# Fitting a helical minibinder to ribose-5-phosphate isomerase

The surface our binder covers on ribose-5-phosphate isomerase, from a Candidatus Taylorbacteria bacterium, has three parts: one face of a helix, the edge of a strand, and a loop rich in leucine and proline. The binder, 90 residues long, lays two helices against this patch. All structures and binding effects described here come from computation, not from measurement.

Target sequence: MKLIFAGDHAGFELKSKLIDYVRSLGHDSEDLGPLLPKAGDDYPDYVIPLAQKVAGKPSTEVRGIVVAGSGQGEIIAMNRVPGARAALFCPCNLELVKASRDHNDSNIFAIGARFCTPEEAKKGIQVWLETPFSNEERHVRRLNKIESLARS

Starting binder sequence: SKHLSPEGRALQRKMEKVQRKMEVLAREQIYYAREAKALKEEGSPAAAKERERVLDIESALRKKMVKAWKTYQKLQEQLEEVLEEEEEQQ

Predicted starting complex, target first:
């Protein structure tokens, strides 16, 4: 699977560890950066391009991973891109990770480096990558309504 | 600003040196990332083996960047402390 990474200065070290982790699992990775960390980077500049690269592609082929301080603003930004379905990692509750895949076909996983350990993040990614979308009619219908009803 | 103390200017010079190192690392990382992508697109068994080597180099450069960034952040904190002390004396 191709995994597209982005993050800010707060998530830079964790992002580096997680890139190595997913490569060890046999996945391909691309880092949209910034590769040169600096304080004051504006998160829409890197997470919007990530969301655009992921949106509209099968979540079995391409997904995004965003590593930031909290991930909160990043989720807001990415979920405004049609076809992007970003879920925020909640450490200590892997059932939310599973639901984001099984029910919602999440194609972007956001991780707050200030709120989890590298081990928690790796476990979250593992569960997220291993959990298929169920393709149940009700879930497909609801995802289609997001795209049609939220269209501006 | 131009009103930094000698201690503040020394810290700023150290930060500039680390910044230049980070810029070199970033350019090298871009080069190897492009090479890894081209090797994936080629797709031969020889290209796959070479890609593993290239990705190891890219990973080492990224780890060096992490270390340089940590150094930069430490210097930034030290500079902020110096600036706060100087303002308290005014």
């Amino acid at each position: 699977m191709k995994l597209i990474f982005a993050g800010d200065h707060a998530g830079f070290e964790l992002k580096s560890k997680l890139i190595d982790y997913v490569r060890s699992l046999g996945h391909d990775s691309e880092d949209l950066g910034p590769l040169l960390p600096k304080a004051g980077d504006d998160y829409p500049d890197y997470v919007i391009p990530l969301a655009q690269k992921v949106a509209g592609k099968p979540s079995t082929e391409v997904r995004g991973i965003v590593v930031a301080g909290s991930g909160q603003g990043e989720i807001i930004a990415m979920n405004r891109v049609p076809g992007a379905r970003a879920a925020l990692f909640c450490p200590c509750n892997l059932e939310l990770v599973k639901a984001s895949r099984d029910h919602n076909d999440s194609n972007i996983f956001a991780i707050g480096a200030r709120f989890c350990t590298p081990e928690e993040a790796k476990k979250g990614i593992q569960v997220w990558l291993e959990t298929p979308f169920s393709n149940e009619e009700r879930h497909v219908r609801r995802l289609n309504k997001i795209e049609s009803l939220a269209r501006s | 600003s131009k009103h930094l103390s000698p201690e503040g200017r020394a810290l700023q010079r150290k930060m500039e040196k680390v910044q230049r190192k980070m810029e070199v690392l970033a350019r090298e990382q871009i080069y190897y990332a492009r090479e890894a992508k081209a090797l994936k697109e080629e797709g031969s068994p020889a290209a796959a083996k070479e890609r593993e080597r290239v990705l190891d180099i890219e990973s080492a450069l990224r780890k060096k960047m992490v270390k340089a960034w940590k150094t930069y952040q430490k210097l930034q904190e030290q500079l902020e402390e110096v600036l706060e002390e100087e303002e308290e004396q005014q």

The target's helix presents His9, Phe12, Glu13, Ser16, Ile19, Asp20 and Arg23. Its strand supplies Asp28, and its loop runs from Pro34 through Leu35, Leu36 and Pro37 to Lys38. Each step changes the binder and compares the result with the current lead, the best design up to that point.

## The target's loop and the helices facing it

Step 1. Our model suggests that changing Met65 to His, in the binder's second helix, enhances recognition of the target. The methionine rests against the target's Phe12, Leu36 and Pro37. Histidine keeps Phe12, trades the other two for Leu35, and hydrogen-bonds to the Leu35 backbone. A flat ring that can both pack and hydrogen-bond plausibly suits this meeting of greasy side chains and exposed backbone.

Nearby, the binder's Ala26, Trp69 and Tyr72 gain contacts with the loop, while its Met22 and Gln29 give some up and its Lys63 loses a salt bridge to the target's Asp20. The His65 design becomes the current lead.

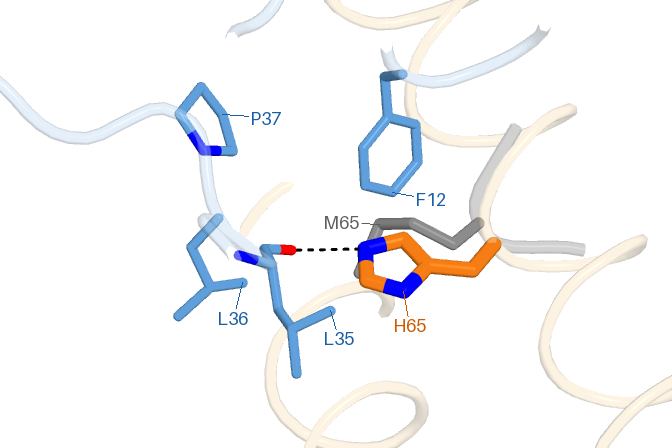
Met65 to His beside the target's Phe12, Leu35, Leu36 and Pro37, with the old side chain in gray, the new one in orange and target residues in blue. The close-ups each come from a single predicted structure, whose polar contacts are dashed; the description keeps to bonds found in a majority of the models.

Step 2. Carrying Ala36 to Ser in its first helix, the binder is predicted to attach less firmly. Neither residue makes a lasting contact with the target, yet the binder's Ile30 leaves the target's Leu35, and its Arg62 stops hydrogen-bonding to the target's Ser16. Serine favors helices less than alanine does, so the effect may travel through the binder's own structure. We keep alanine.

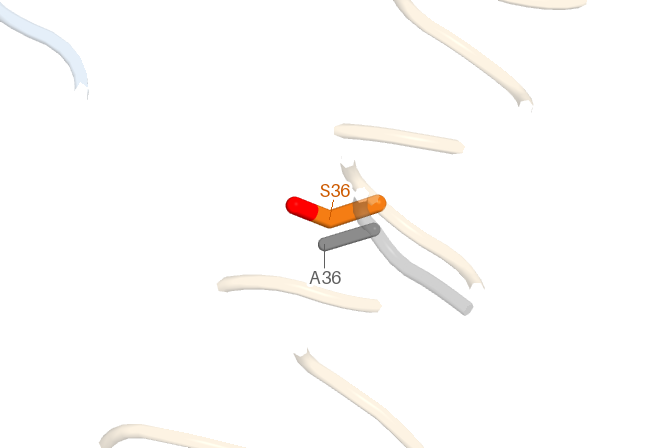
Ala36 to Ser, with no target residue near enough to be drawn.

Step 3. If we change Glu16 to Asp, we expect essentially steady binding. This first-helix position stays clear of the target with either side chain, and the negative charge is preserved. The current lead stands.

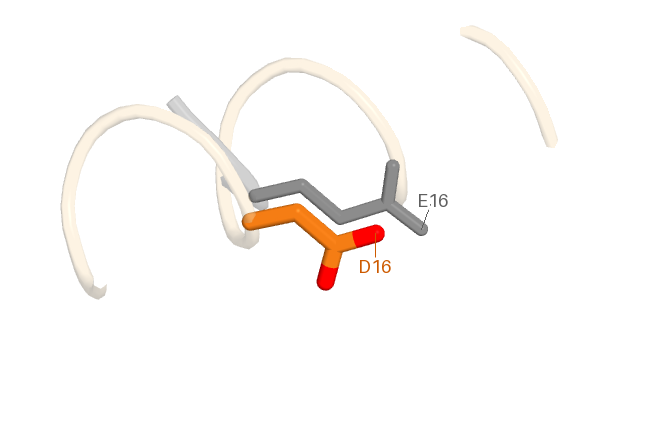
Glu16 to Asp, with no target residue within drawing range.

Step 4. Our model suggests that Met22 to Val, Glu23 to Val, Leu55 to Trp and His65 to Lys together severely hinder recognition. In the first helix, position 22 moves from the target's Pro37 to Leu36, and position 23 loses Leu36. In the second, Trp55 settles against the target's Arg23 and Asp28, while the binder's Tyr72 comes off Pro37.

Lys65 retains the hydrogen bond to the target's Leu35 backbone, but packs against Leu36 in place of Phe12 and Leu35. This hints that the histidine ring offers more than a hydrogen bond, although we cannot single out one of four changes. None is kept.

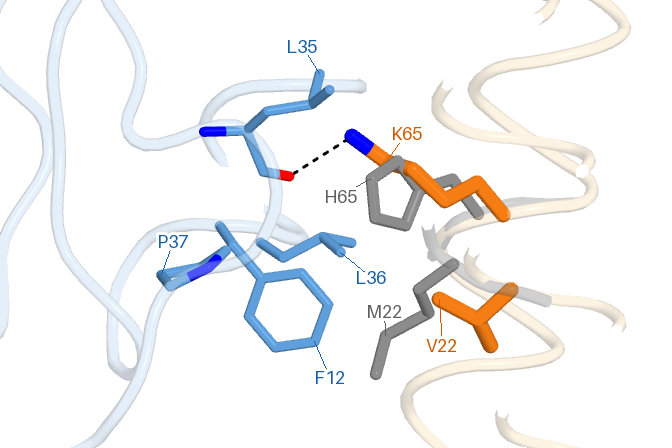
His65 to Lys and Met22 to Val, with the target's Phe12, Leu35, Leu36 and Pro37.

## The target's helix and its flanks

Step 5. Carrying Arg62 to Lys, the binder is expected to attach far less firmly. From the second helix, arginine lies along the target's Ser16 and Ile19, hydrogen-bonds to the side chain and backbone of Ser16, and forms a salt bridge with Asp20. Lysine still touches all three residues but makes none of these polar bonds. The binder's Val66 also loses the target's Phe12.

Both side chains are positive, and both sit near the like charge of the target's Arg23. The difference therefore probably lies in geometry: arginine's broad guanidinium group reaches farther and can serve several partners at once. Arg62 stays.

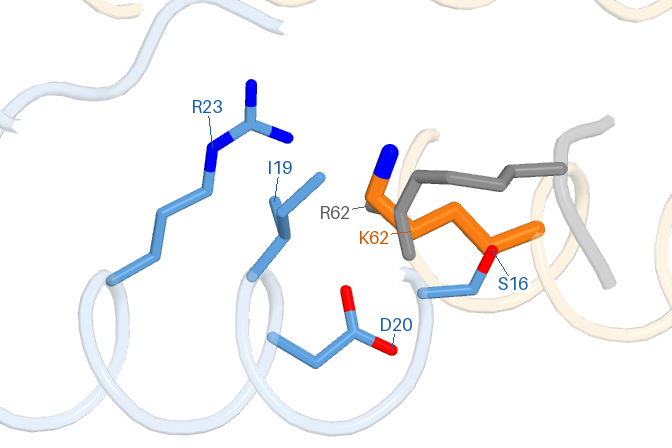
Arg62 to Lys among the target's Ser16, Ile19, Asp20 and Arg23.

Step 6. If we introduce Ile30 to Thr, Arg51 to Lys, Lys70 to Leu and Gln73 to Ile, predicted binding stays about level. Thr30 only grazes the target's Leu35, where isoleucine packs, and Leu70 gives up the salt bridge to the target's Glu13. Lys51 preserves the bridge to the target's Asp28, and position 73 just brushes the target's His9 either way. The weakened contacts seem to matter little, unless the changes offset one another. The current lead is unchanged.

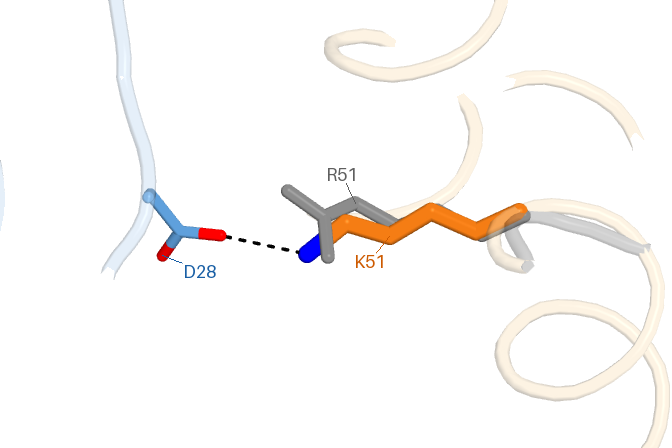
Arg51 to Lys opposite the target's Asp28.

Step 7. Our model suggests that combining Met22 to Phe, Glu23 to His, Ile30 to Val and Val66 to Ile greatly hinders recognition. Phe22 adds the target's Leu36 to its Pro37 contact, and His23 stays on Leu36, but the shorter Val30 no longer reaches Leu35. In the second helix, Ile66 keeps the target's Glu13 and exchanges Phe12 for Ser16.

Elsewhere, the binder's Lys40 and Arg51 leave the target's Asp28, and its Arg62 loses the bond to the Ser16 backbone, with a few new contacts forming nearby. As in steps 4 and 5, a large predicted loss accompanies lost packing on the target's Phe12, which is suggestive but does not establish a cause. We discard the set.

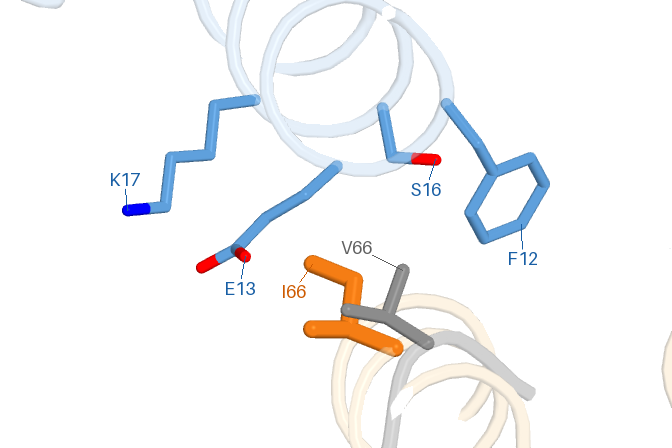
Val66 to Ile facing the target's Phe12, Glu13, Ser16 and Lys17.

Step 8. Carrying Met22 to Ile, Ala26 to Tyr, Glu58 to Phe and Lys70 to Glu, the binder is predicted to attach with roughly equal firmness. Its pose shifts. Ile22 moves from the target's Pro37 to Leu35, while Tyr26 keeps Leu35 and hydrogen-bonds to the backbone of the target's Asp31. Phe58 replaces a salt bridge to the target's Arg23 with packing against Ile19 and Arg23.

Glu70, now bearing the same charge as the target's Glu13, loses contact, and the binder's Glu23 and Ile30 leave the loop. Gains and losses appear to cancel, so the current lead remains.

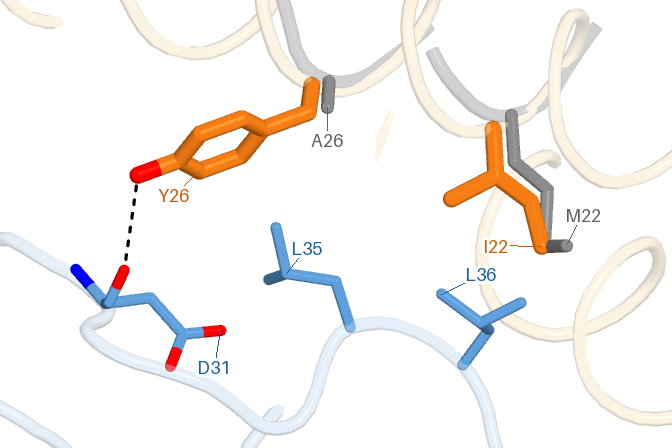
Ala26 to Tyr and Met22 to Ile near the target's Asp31, Leu35 and Leu36, with the old binder laid onto the new pose.

## The charged rim and the binder's tip

Step 9. If we change Arg51 to His, we expect binding to hold steady. The shorter, mostly neutral histidine loses the salt bridge from the second helix to the target's Asp28. Water competes well for exposed charges, which may explain why lysine can keep this bridge in step 6 and histidine can drop it here, both with little effect. With nothing gained, we retain arginine.

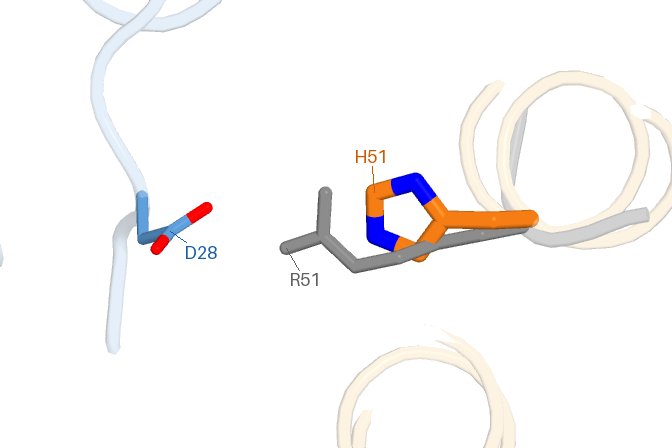
Arg51 to His, shown with the target's Asp28.

Step 10. Our model suggests that Leu55 to Val hinders recognition. Both side chains merely skim the target's Arg23, so the contacts do not explain the result. Valine branches close to the backbone and is less comfortable in a helix, which is one possible reason. Leucine stays.

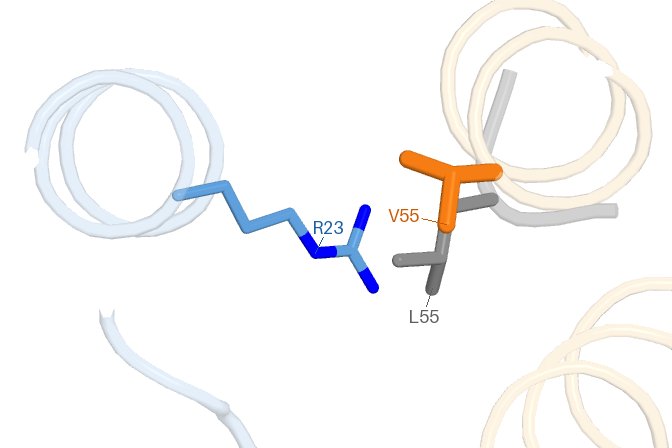
Leu55 to Val next to the target's Arg23.

Step 11. Carrying Lys70 to Asn, the binder should attach about as firmly, according to the prediction. Lysine lies against the target's Glu13 and forms a salt bridge, whereas asparagine offers it a neutral hydrogen bond. Together with the leucine and glutamate tried earlier, this suggests a tolerant position. The current lead keeps lysine.

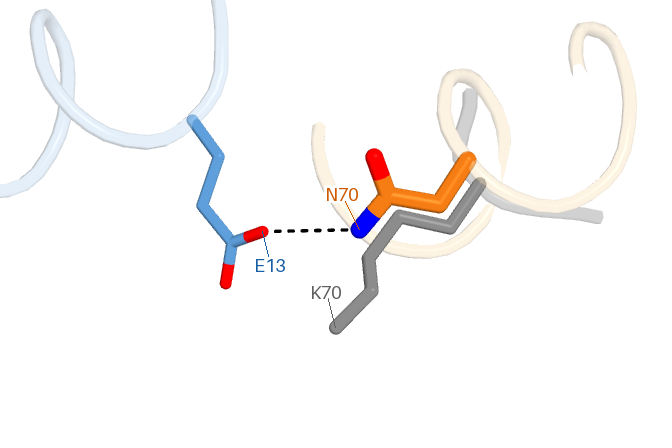
Lys70 to Asn opposite the target's Glu13.

Step 12. If we change Lys2 to Ser, computed binding is much the same. The position belongs to the loop at the binder's N-terminus, and neither residue engages the target. We do not carry the change forward.

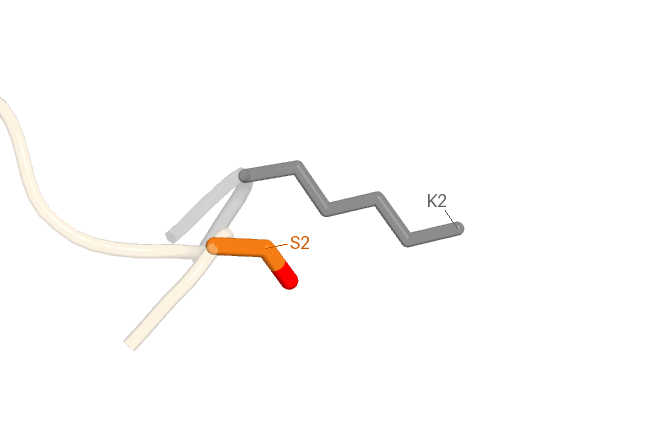
Lys2 to Ser, with no target residue close enough to appear.

## Around the target's Pro37 and Arg23

Step 13. Our model suggests that Gln19 to Tyr, Glu58 to Arg, Ala68 to Leu and Glu87 to Gly together enhance recognition. In the first helix, Gln19 hardly reaches the target's Pro37, whereas Tyr19 lies against both Leu36 and Pro37. Aromatic rings generally pair well with proline. Positions 68 and 87 remain off the interface.

Arg58 gives up glutamate's salt bridge to the target's Arg23, which finds other partners: a salt bridge with the binder's Glu52, and backbone hydrogen bonds involving Glu52 and Leu55. The binder's Arg62 is no longer close to that like charge. It loses its hydrogen bonds to the target's Ser16 but keeps the Asp20 bridge, suggesting that the bridge is the more important loss in step 5. We cannot divide the credit, and all four changes enter the current lead.

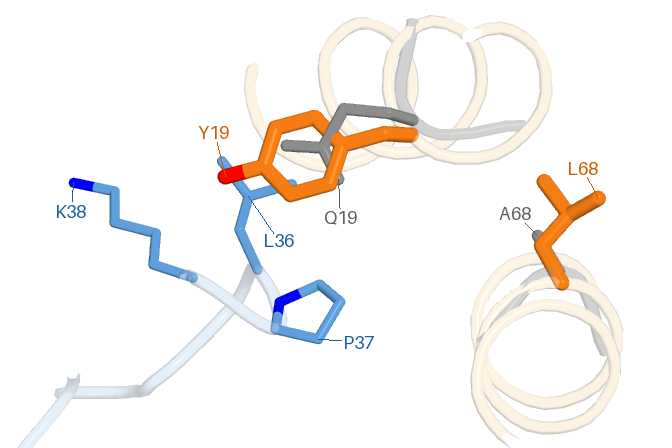
Gln19 to Tyr and Ala68 to Leu, with the target's Leu36, Pro37 and Lys38.

Step 14. Carrying Glu16 to Asp in this new setting, the binder is predicted to attach with similar firmness. Position 16 again stays away from the target. The binder's Trp69 loses a hydrogen bond to the backbone of the target's His9, apparently at little cost. Glutamate remains.

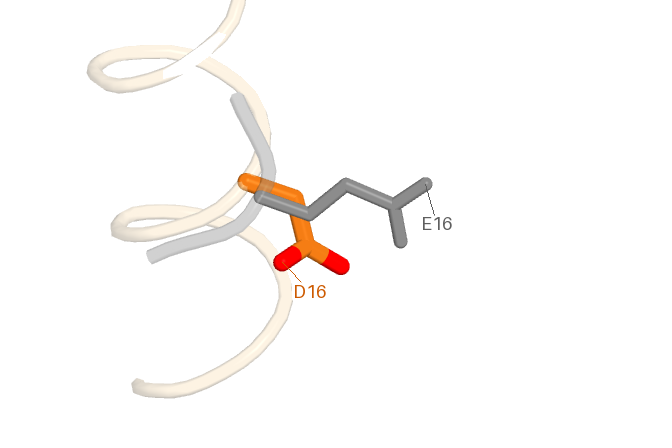
Glu16 to Asp in the Tyr19 design, with no target residue near enough to show.

Step 15. If we introduce Tyr19 to Trp, Glu52 to Lys, Asp56 to Glu and Ser59 to Asn, we expect much looser binding. Trp19 keeps the target's Leu36 and Pro37 and extends to Lys38. However, positions 52 and 56 both lose their salt bridges to the target's Arg23, and Asn59 bonds to Arg23 where serine bonds to Asp20.

The binder's Leu55 stops packing against that arginine, and its Trp69 loses the His9 bond. Its Arg62 regains a bond to the target's Ser16 but again lies close to Arg23. Dismantling the acidic surroundings of Arg23 is a likely cause, though no change is tested alone. We keep none of them.

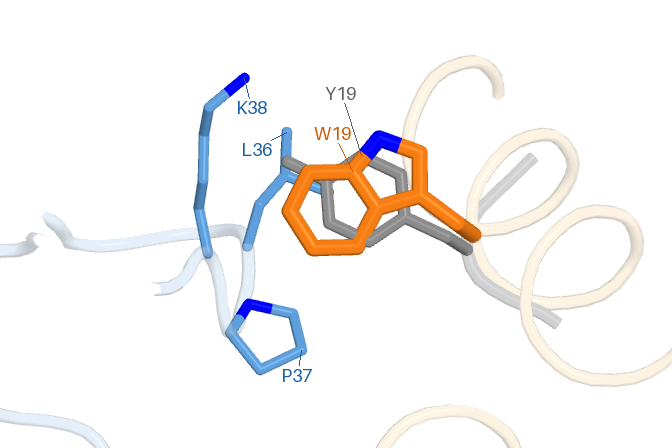
Tyr19 to Trp against the target's Leu36, Pro37 and Lys38.

## What this target wants

The best design overall comes from step 13 and combines Tyr19, Arg58, His65, Leu68 and Gly87. Its interface is modelled with confidence, and it is predicted to bind better than the starting design.

Final binder sequence: SKHLSPEGRALQRKMEKVYRKMEVLAREQIYYAREAKALKEEGSPAAAKERERVLDIRSALRKKHVKLWKTYQKLQEQLEEVLEEEGEQQ

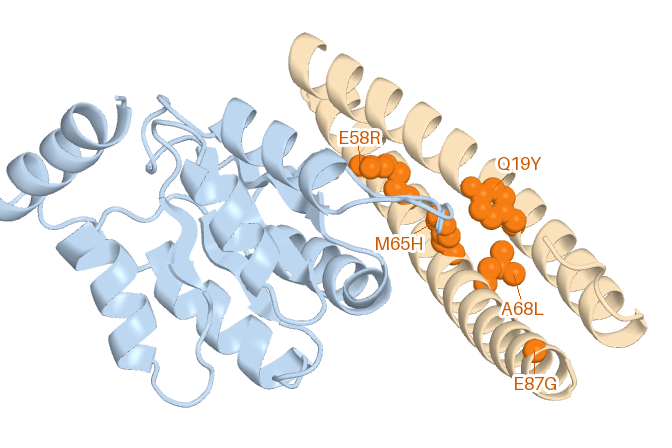
The whole final complex, with the target in pale blue, the binder in pale orange and side chains that differ from the start as orange spheres.

The predictions favor broad coverage of the target's Phe12 and its loop from Leu35 to Pro37. The binder's His65 supplies a ring and a hydrogen bond to the loop backbone, and its compact Val66 also touches Phe12. Its aromatic Trp69 and Tyr72 cover Pro37, as does Tyr19, whose individual contribution is untested.

Along the target's helix, the predictions favor arginine at binder position 62, paired with the target's Asp20. They also favor leucine over valine at 55 and, less certainly, the arrangement in which the binder's Glu52 and Asp56 meet the target's Arg23 while its Ser59 bonds to Asp20. Binder positions 2, 16, 51 and 70 tolerate the replacements tried.

The changes to avoid, on these predictions, are lysine at 62, valine at 55, serine at 36, and combinations that uncover the target's Phe12 or strip its Arg23 of acidic partners.